Q: The target is ketopantoate hydroxymethyltransferase from Paenibacillus, possibly a single domain of it: MISSILLQEMAQHVNRRIAKVVLNHSVEITDFQIKDVSEQEVLMEYIIPAGAAETVTLIELQDEAGTVLTSNPVFIPLTTDTLIKHSIAIKEVA

The starting antibody Fv, numbered sequentially along each chain, is: VH: QVQLVQSGAEVKKPGSSVKVSCKASGGSFSNHVVSWVRQAPGQGLEWMGGIMPIFDAANYAQKFQGRVTITADESTSTAYMELSSLRSEDTAVYYCARWELELSYGYMGVWGQGTTVTVSS VL: QSVLTQPPSVSEAPRQRVTISCSGSSSNIGRLDVNWYQQLPGKAPKLLIYYNDERPSGVSDRFSGSKSGTSASLAISGLQSEDEADYYCAAWDLSLVAGVFGGGTQLTVL

A model of the two together, with the target as the first chain:
């Protein structure tokens, strides 16, 4: 069983690697309200401004160089500034 | 464990509407997409659309845009699909399915039992 | 054309191995993961493979998936009569902003 210490260290590495949120392949969010590690999870919160697009259809997490780390198809109409709570859990698969 | 239970079979006339329900139990509802997939007799699966209840955000396949309305009631954990202006080619089994990732179209892990809709004169 | 392409049917003898192909495009399989659904006769579809090659709990390790470029493959080893079903590949399509399925493959175990 992988120790919780090692799983937390892996989560910290993932958190350091994530640099930005990219919406619809174009709009970048670099200001996170929360970007932290709790136990074995990367916890992120960020605000998508109303007017960034009519609808968000893709959310990517990228590193600073633009490497896509995660890719999530979504459908979020932006009628107001929208807070996104986004987490990544690090788990051992049995 | 999440389960999806759909309303019973319907027989409809051309030009009418049908509204199918999909009640979720055993898990969170508001943060997961519920989508609708139909299958005509002897045919493959066809994605119709989905809804993210927390945003009240319905997304429709282009083929059904204008005829389908997908809604959700968070208080009863129930999604609905209404198809209007029914034609004989709308005869199919209609499935609801829950997407397992929060807030995302990842994969459909849980399926309802299906609702047969027959459109005949 | 813009949807996923599968062979309409495949067949193989018991205890043998069969593969089912799925061909897509850069707007779906080329950018996003492939999922596979099994549909037994008269039943609802059931998730068989997600994230290209992951098995949900309760799915036998006789089922495996892979992806290369814009194509995916489902492999079934040690074929049993209970494996007779229709198999669908599925993905999200970023251009259509929609889920897409393959046409389905009917597996017969002879």
């Amino acid at each position: 069983m992988i120790s919780s210490i090692l799983l937390q260290e892996m989560a910290q590495h993932v958190n350091r690697r994530i640099a930005k949120v990219v919406l619809n392949h174009s709009v970048e969010i670099t200001d996170f309200q929360i970007k932290d590690v709790s136990e074995q999870e990367v916890l992120m919160e960020y605000i998508i401004p109303a007017g960034a697009a009519e609808t968000v259809t893709l959310i990517e997490l990228q590193d600073e160089a633009g490497t896509v780390l995660t890719s999530n198809p979504v459908f979020i109409p932006l009628t107001t500034d929208t807070l996104i709570k986004h987490s990544i859990a690090i788990k051992e698969v049995a | 464990q999440v389960q999806l239970v759909q309303s019973g079979a319907e027989v409809k006339k051309p030009g009418s509407s049908v509204k199918v329900s999909c009640k979720a139990s055993g898990g969170s509802f508001s943060n997961h997409v519920v989508s609708w997939v139909r299958q005509a007799p002897g045919q493959g699966l066809e994605w119709m659309g989905g809804i993210m209840p927390i945003f009240d955000a319905a997304n429709y396949a282009q083929k059904f845009q204008g005829r389908v309305t997908i809604t959700a009631d968070e208080s009863t954990s129930t999604a609905y699909m209404e198809l209007s202006s029914l034609r004989s080619e709308d005869t199919a089994v209609y499935y609801c399915a829950r997407w397992e990732l929060e807030l995302s179209y990842g994969y459909m892990g849980v399926w309802g039992q299906g609702t047969t809709v027959t459109v005949s004169s | 054309q813009s949807v996923l392409t599968q062979p309409p049917s495949v067949s193989e003898a018991p205890r043998q191995r069969v593969t089912i192909s799925c061909s897509g495009s850069s707007s779906n399989i080329g950018r996003l993961d492939v999922n596979w659904y099994q549909q037994l006769p008269g039943k609802a579809p059931k998730l068989l493979i997600y994230y290209n090659d992951e098995r949900p709990s309760g799915v036998s390790d006789r089922f495996s998936g892979s992806k290369s470029g814009t194509s995916a493959s489902l492999a079934i080893s040690g074929l049993q009569s209970e494996d007779e079903a229709d198999y669908y590949c599925a993905a999200w399509d970023l251009s259509l902003v929609a889920g897409v399925f393959g046409g389905g493959t009917q597996l017969t175990v002879l």

A: All structures and outcomes here come from prediction, not measurement.

Q: What happens with leucine in place of heavy Tyr105 and methionine in place of light Trp92? Both original CDR3 residues rest on target Pro73; the tyrosine also touches Val74 and hydrogen-bonds to Pro73, backbone to backbone.

A: The mutant is a far poorer predicted binder, with no reliable placement. Proline stacks well against aromatic rings, so losing these may matter.

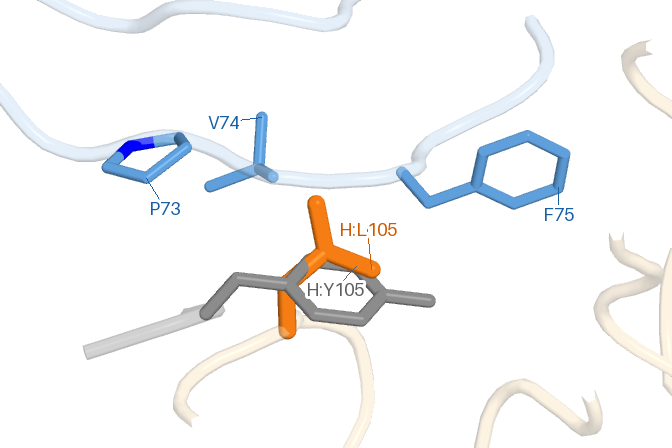
Leucine in place of heavy Tyr105 near target Pro73, Val74 and Phe75, with the old side chain gray, the new orange and the target blue. The close-ups each come from a single predicted structure, whose polar contacts are dashed; the description keeps to bonds found in a majority of the models.

Q: And valine in place of heavy Leu101, which grazes target Asn72, with phenylalanine in place of light Leu94, which contacts Leu58?

A: The modelled interface deteriorates sharply. Val101 has no lasting contact, while Phe94 meets Leu58 and His25. Heavy Phe55 shifts from Ile76 and Thr82 to Pro77, suggesting a disturbed fit.

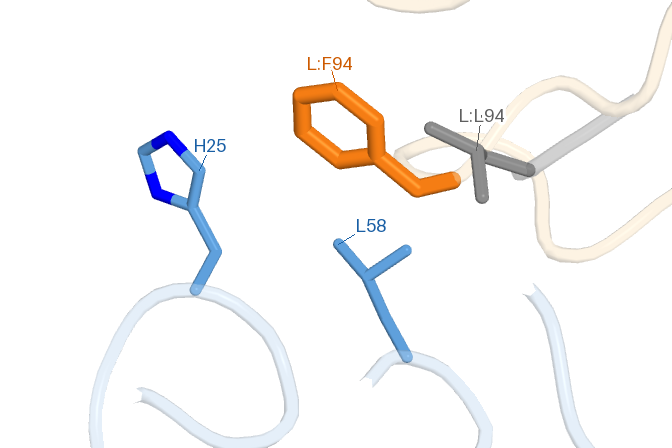
Phenylalanine in place of light Leu94, beside target His25 and Leu58.

Q: Next come lysine in place of heavy Phe55, valine in place of heavy Asn59, glutamate in place of heavy Tyr105 and glycine in place of light Arg31. The originals touch target Ile76 and Thr82, Phe75, Pro73 and Val74, and His25, respectively.

A: The predicted effect is strongly negative, and the pose is uncertain. Charges facing largely nonpolar surface could be costly, but no swap is isolated.

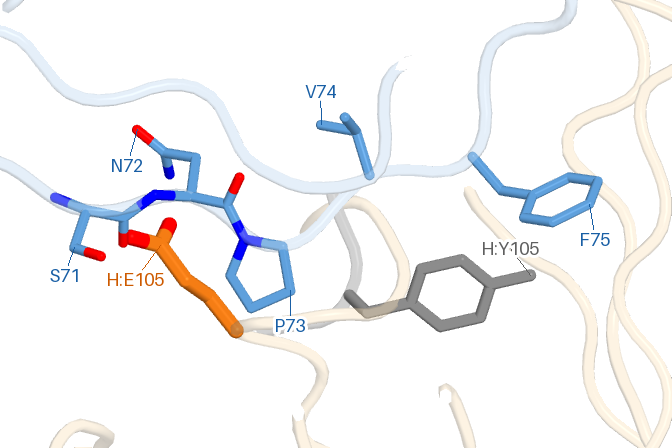
Glutamate in place of heavy Tyr105, overlaid on the earlier pose near target Asn72, Pro73 and Val74.

Q: What about isoleucine in place of heavy Ala58, leucine in place of heavy Asn59, valine in place of heavy Tyr105 and phenylalanine in place of light Trp92? Ala58 brushes target Phe75, Asn59 lies against it, and the aromatics cover Pro73.

A: This is predicted to impair binding severely, leaving no dependable pose. Hydrophobicity alone apparently cannot replace the original shapes.

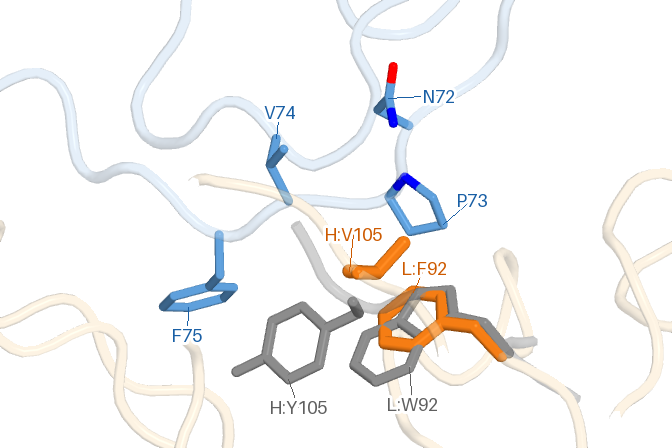
Valine in place of heavy Tyr105 and phenylalanine in place of light Trp92, overlaid on the earlier pose near target Pro73 and Phe75.

Q: How does tyrosine fare in place of light Arg31, which hydrogen-bonds from CDR-L1 to target His25?

A: The modelled interface improves, and this becomes the reference. Tyr31 keeps a hydrogen bond to His25, lies against it and also bonds to Glu60. A ring with a polar tip seems to serve both neighbors.

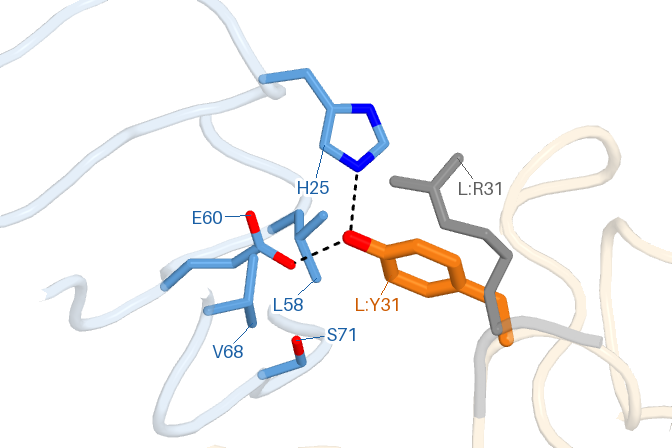
Tyrosine in place of light Arg31, near target His25 and Glu60.

Q: In CDR-H2, what about tyrosine in place of heavy Ala58 and methionine in place of heavy Asn59, the pair beside target Phe75?

A: That is expected to reduce affinity greatly. No convincing complex emerges, perhaps because the larger side chains crowd this spot.

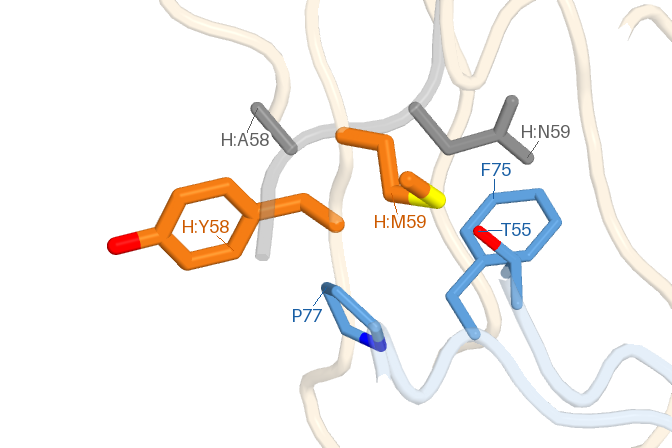
Tyrosine in place of heavy Ala58 and methionine in place of heavy Asn59, near target Phe75 and Pro77.

Q: Suppose we put leucine in place of heavy Phe55, which contacts target Ile76 and Thr82, and phenylalanine in place of light Leu94, which contacts Leu58?

A: The result is a poorer predicted binder. Leu55 keeps only Ile76, and Phe94 trades Leu58 for His25. Light Tyr31 loses its His25 bond and engages Leu58 and Ser71, so Phe94 may be displacing it.

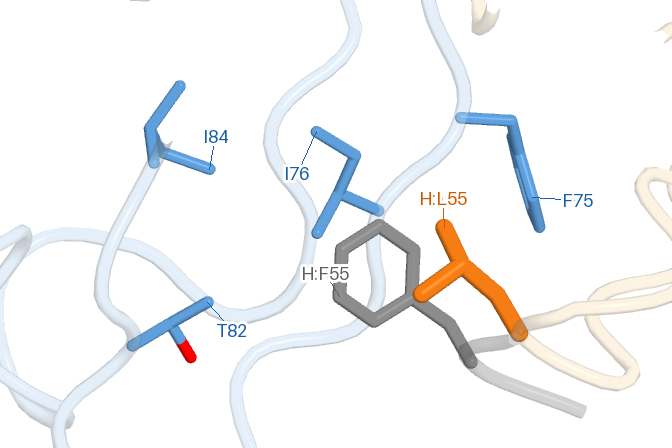
Leucine in place of heavy Phe55, near target Ile76 and Thr82.

Q: And threonine in place of heavy Ser28, which has no regular target contact, with glutamine in place of light Glu54, which skims Val93?

A: The predicted effect is positive, and both swaps enter the reference. The contacts at both positions are unchanged and do not explain the gain.

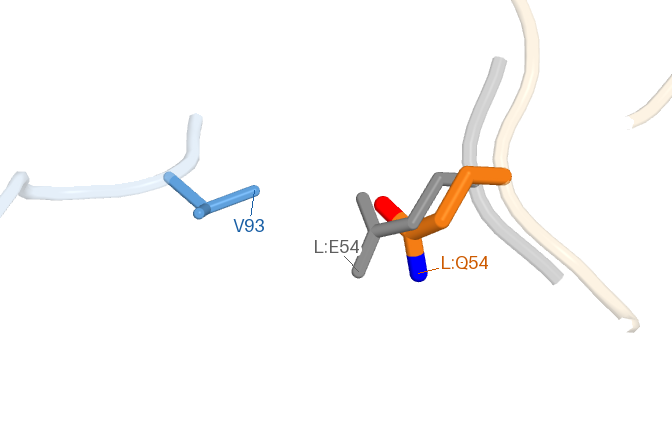
Glutamine in place of light Glu54, near target Val93.

Q: What about proline in place of heavy Leu103, which lightly touches target Val74 and Lys85, plus glutamate in place of light Gln54, near Val93?

A: The modelled interface deteriorates badly, with no trustworthy pose. Earlier references accommodate Glu54, so suspicion falls on proline, which restricts the CDR-H3 backbone and removes its amide hydrogen.

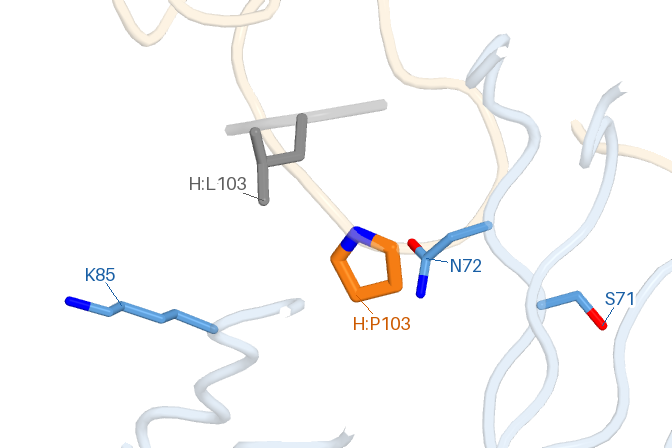
Proline in place of heavy Leu103, overlaid on the earlier pose near target Asn72 and Lys85.

Q: What does glutamine do in place of light Leu94, against target Leu58?

A: It is predicted to impair binding. Gln94 still contacts Leu58 and bonds to the Thr57 backbone, but light Tyr31 loses its His25 bond. The new hydrogen bond apparently cannot offset that loss and a more polar partner for Leu58.

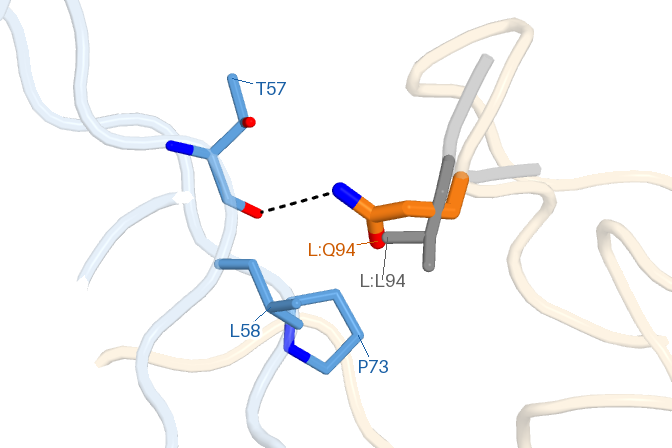
Glutamine in place of light Leu94, near target Thr57 and Leu58.

Q: And tryptophan in place of heavy Tyr105, over target Pro73 and Val74?

A: It makes a much poorer predicted binder, without a settled pose. Being aromatic is not enough; the larger ring may not fit.

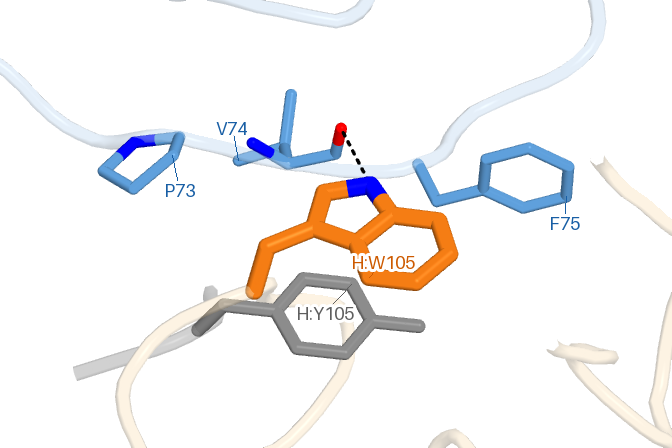
Tryptophan in place of heavy Tyr105, near target Pro73, Val74 and Phe75.

Q: Heavy Glu102 has no persistent target contact. What if glycine stands in place of it?

A: The predicted effect is heavily negative, and the placement becomes unreliable. Contacts offer no explanation, though glycine might loosen CDR-H3.

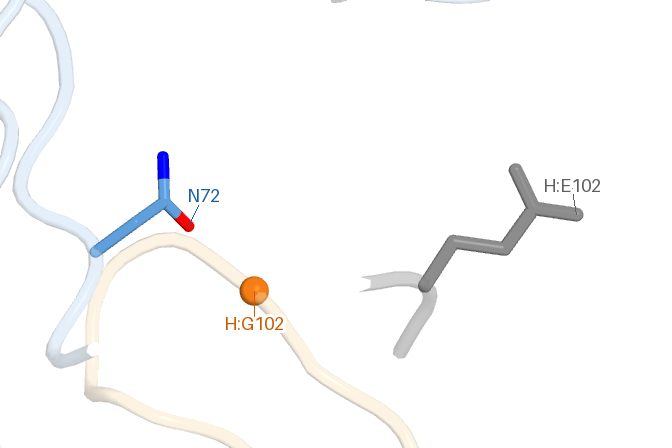
Glycine in place of heavy Glu102, overlaid on the earlier pose near target Asn72.

Q: How about phenylalanine in place of heavy Met108, also without a stable target contact?

A: Affinity is expected to fall steeply, and no clear pose remains. A rigid ring could disturb packing at the base of CDR-H3.

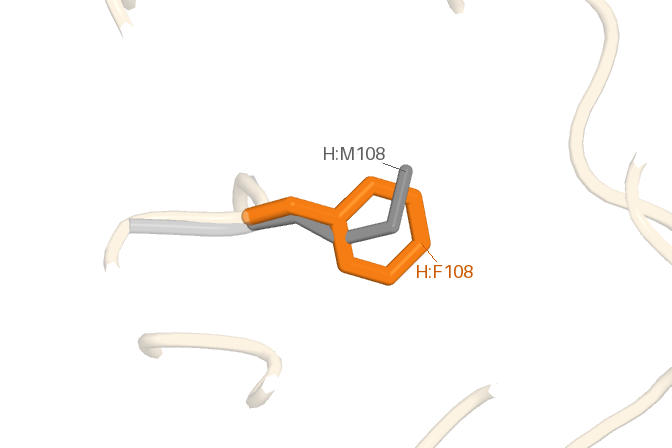
Phenylalanine in place of heavy Met108, overlaid on the earlier pose with no target residue close enough to draw.

Q: What about phenylalanine in place of heavy Tyr105, on target Pro73 and Val74, with histidine in place of light Tyr31, bonded to His25 and Glu60?

A: The modelled interface deteriorates greatly. Phe105 keeps the tyrosine's contacts and adds Phe75, whereas His31 only grazes His25. That points toward position 31, without clearing Phe105.

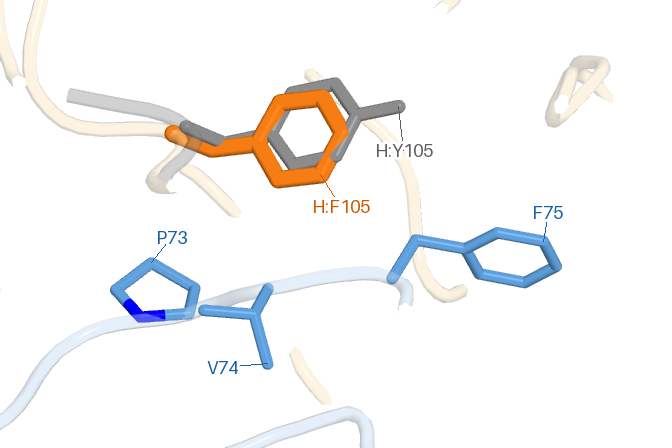
Phenylalanine in place of heavy Tyr105, near target Pro73, Val74 and Phe75.

Q: And phenylalanine alone in place of light Tyr31, the partner of target His25 and Glu60?

A: This is a far poorer predicted binder. Phe31 merely brushes His25, Leu58, Glu60 and Ser71, and light Leu94 loses Leu58. Only a hydroxyl is removed, so its hydrogen bonding probably anchors this region.

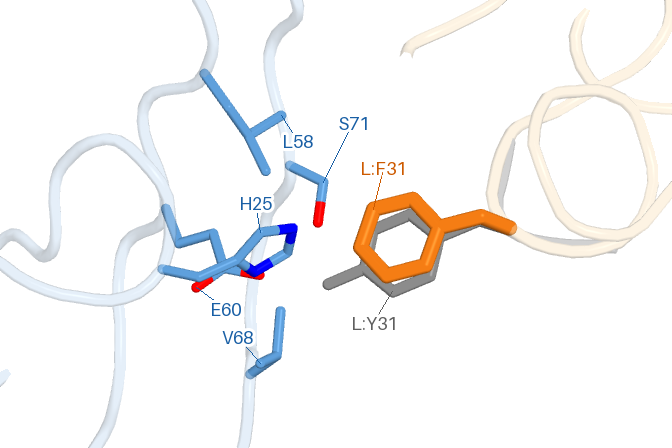
Phenylalanine in place of light Tyr31, near target His25, Leu58, Glu60 and Ser71.

Q: What follows from isoleucine in place of light Trp92, which rests on target Pro73?

A: The swap is expected to reduce affinity drastically and yields no credible pose. A branched side chain probably cannot offer proline the same broad, flat face.

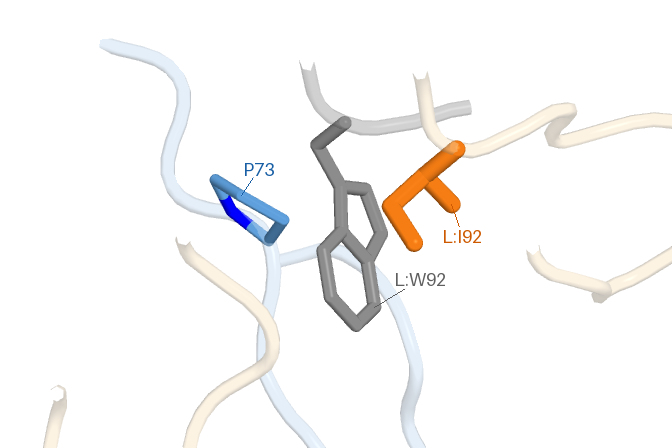
Isoleucine in place of light Trp92, beside target Pro73.

Q: Consider aspartate in place of heavy His32, alanine in place of heavy Trp99, aspartate in place of heavy Glu100 and serine in place of light Leu96. None of the originals holds a steady target contact.

A: Together they are predicted to improve binding, giving a new reference. The new residues make no steady contacts either, but heavy Met52 gains Val74 and Phe75, and heavy Phe55 gains Ile84. The loops may settle differently, though no single swap can be credited.

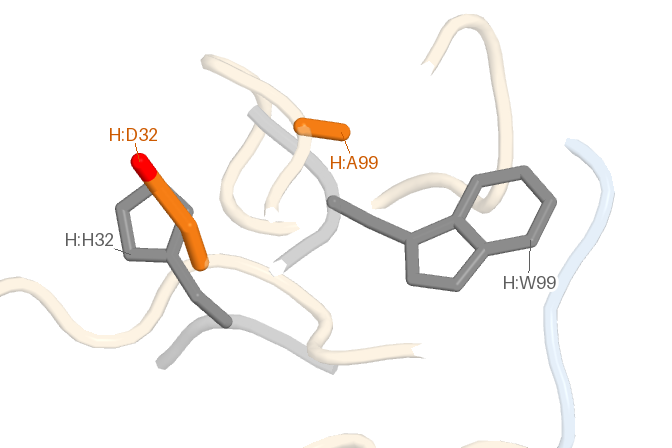
Aspartate in place of heavy His32 and alanine in place of heavy Trp99, with no target residue close enough to draw.

Q: And valine in place of heavy Phe55, which now contacts target Ile76, Thr82 and Ile84?

A: Predicted binding is essentially unchanged, so the reference stays. Val55 keeps only Ile76 and heavy Ala57 loses Pro77, but heavy Leu103 gains Ile59, perhaps compensating.

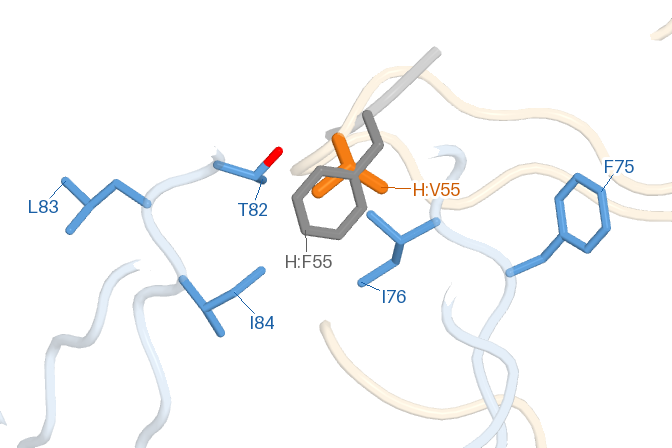
Valine in place of heavy Phe55, near target Ile76, Thr82 and Ile84.

Q: Which design comes out best?

A: It carries heavy Thr28, Asp32, Ala99 and Asp100 with light Tyr31, Gln54 and Ser96, and is a far better predicted binder than the start, with a confidently modelled interface: VH: QVQLVQSGAEVKKPGSSVKVSCKASGGTFSNDVVSWVRQAPGQGLEWMGGIMPIFDAANYAQKFQGRVTITADESTSTAYMELSSLRSEDTAVYYCARADLELSYGYMGVWGQGTTVTVSS VL: QSVLTQPPSVSEAPRQRVTISCSGSSSNIGYLDVNWYQQLPGKAPKLLIYYNDQRPSGVSDRFSGSKSGTSASLAISGLQSEDEADYYCAAWDLSSVAGVFGGGTQLTVL

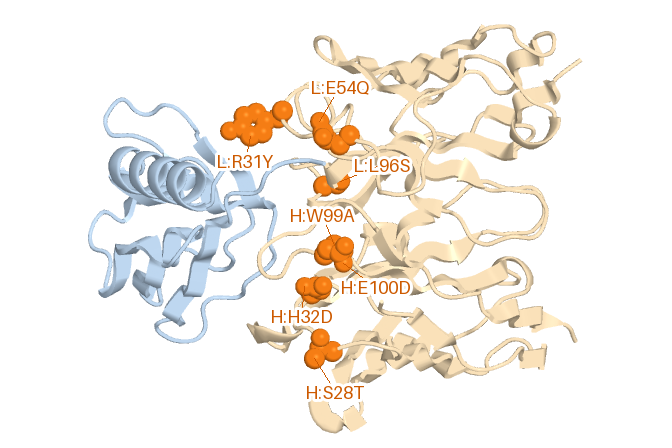
The whole final complex, target pale blue and binder pale orange, with side chains that differ from the start as orange spheres.

Q: What does this target want from a binder?

A: The predictions favor aromatic cover for Pro73, at the end of a target strand, from heavy Tyr105 and light Trp92, helped by light Leu32. Heavy Tyr105 and Leu103 add backbone hydrogen bonds to Pro73 and Asn72. Light 31 does best as tyrosine, whose hydroxyl can bridge His25 and Glu60, and light 94 as leucine against Leu58.

CDR-H2 covers the nonpolar loop from Val74 to Pro77 with heavy Met52, Phe55, Ala57 and Asn59, and position 55 tolerates a smaller hydrophobic residue, valine.

The predictions disfavor resizing the rings at Pro73, removing the light Tyr31 hydroxyl and enlarging heavy 58 and 59 together. They also warn against heavy Gly102, Phe108 and probably Pro103: residues with little direct contact can still help or harm the modelled interface.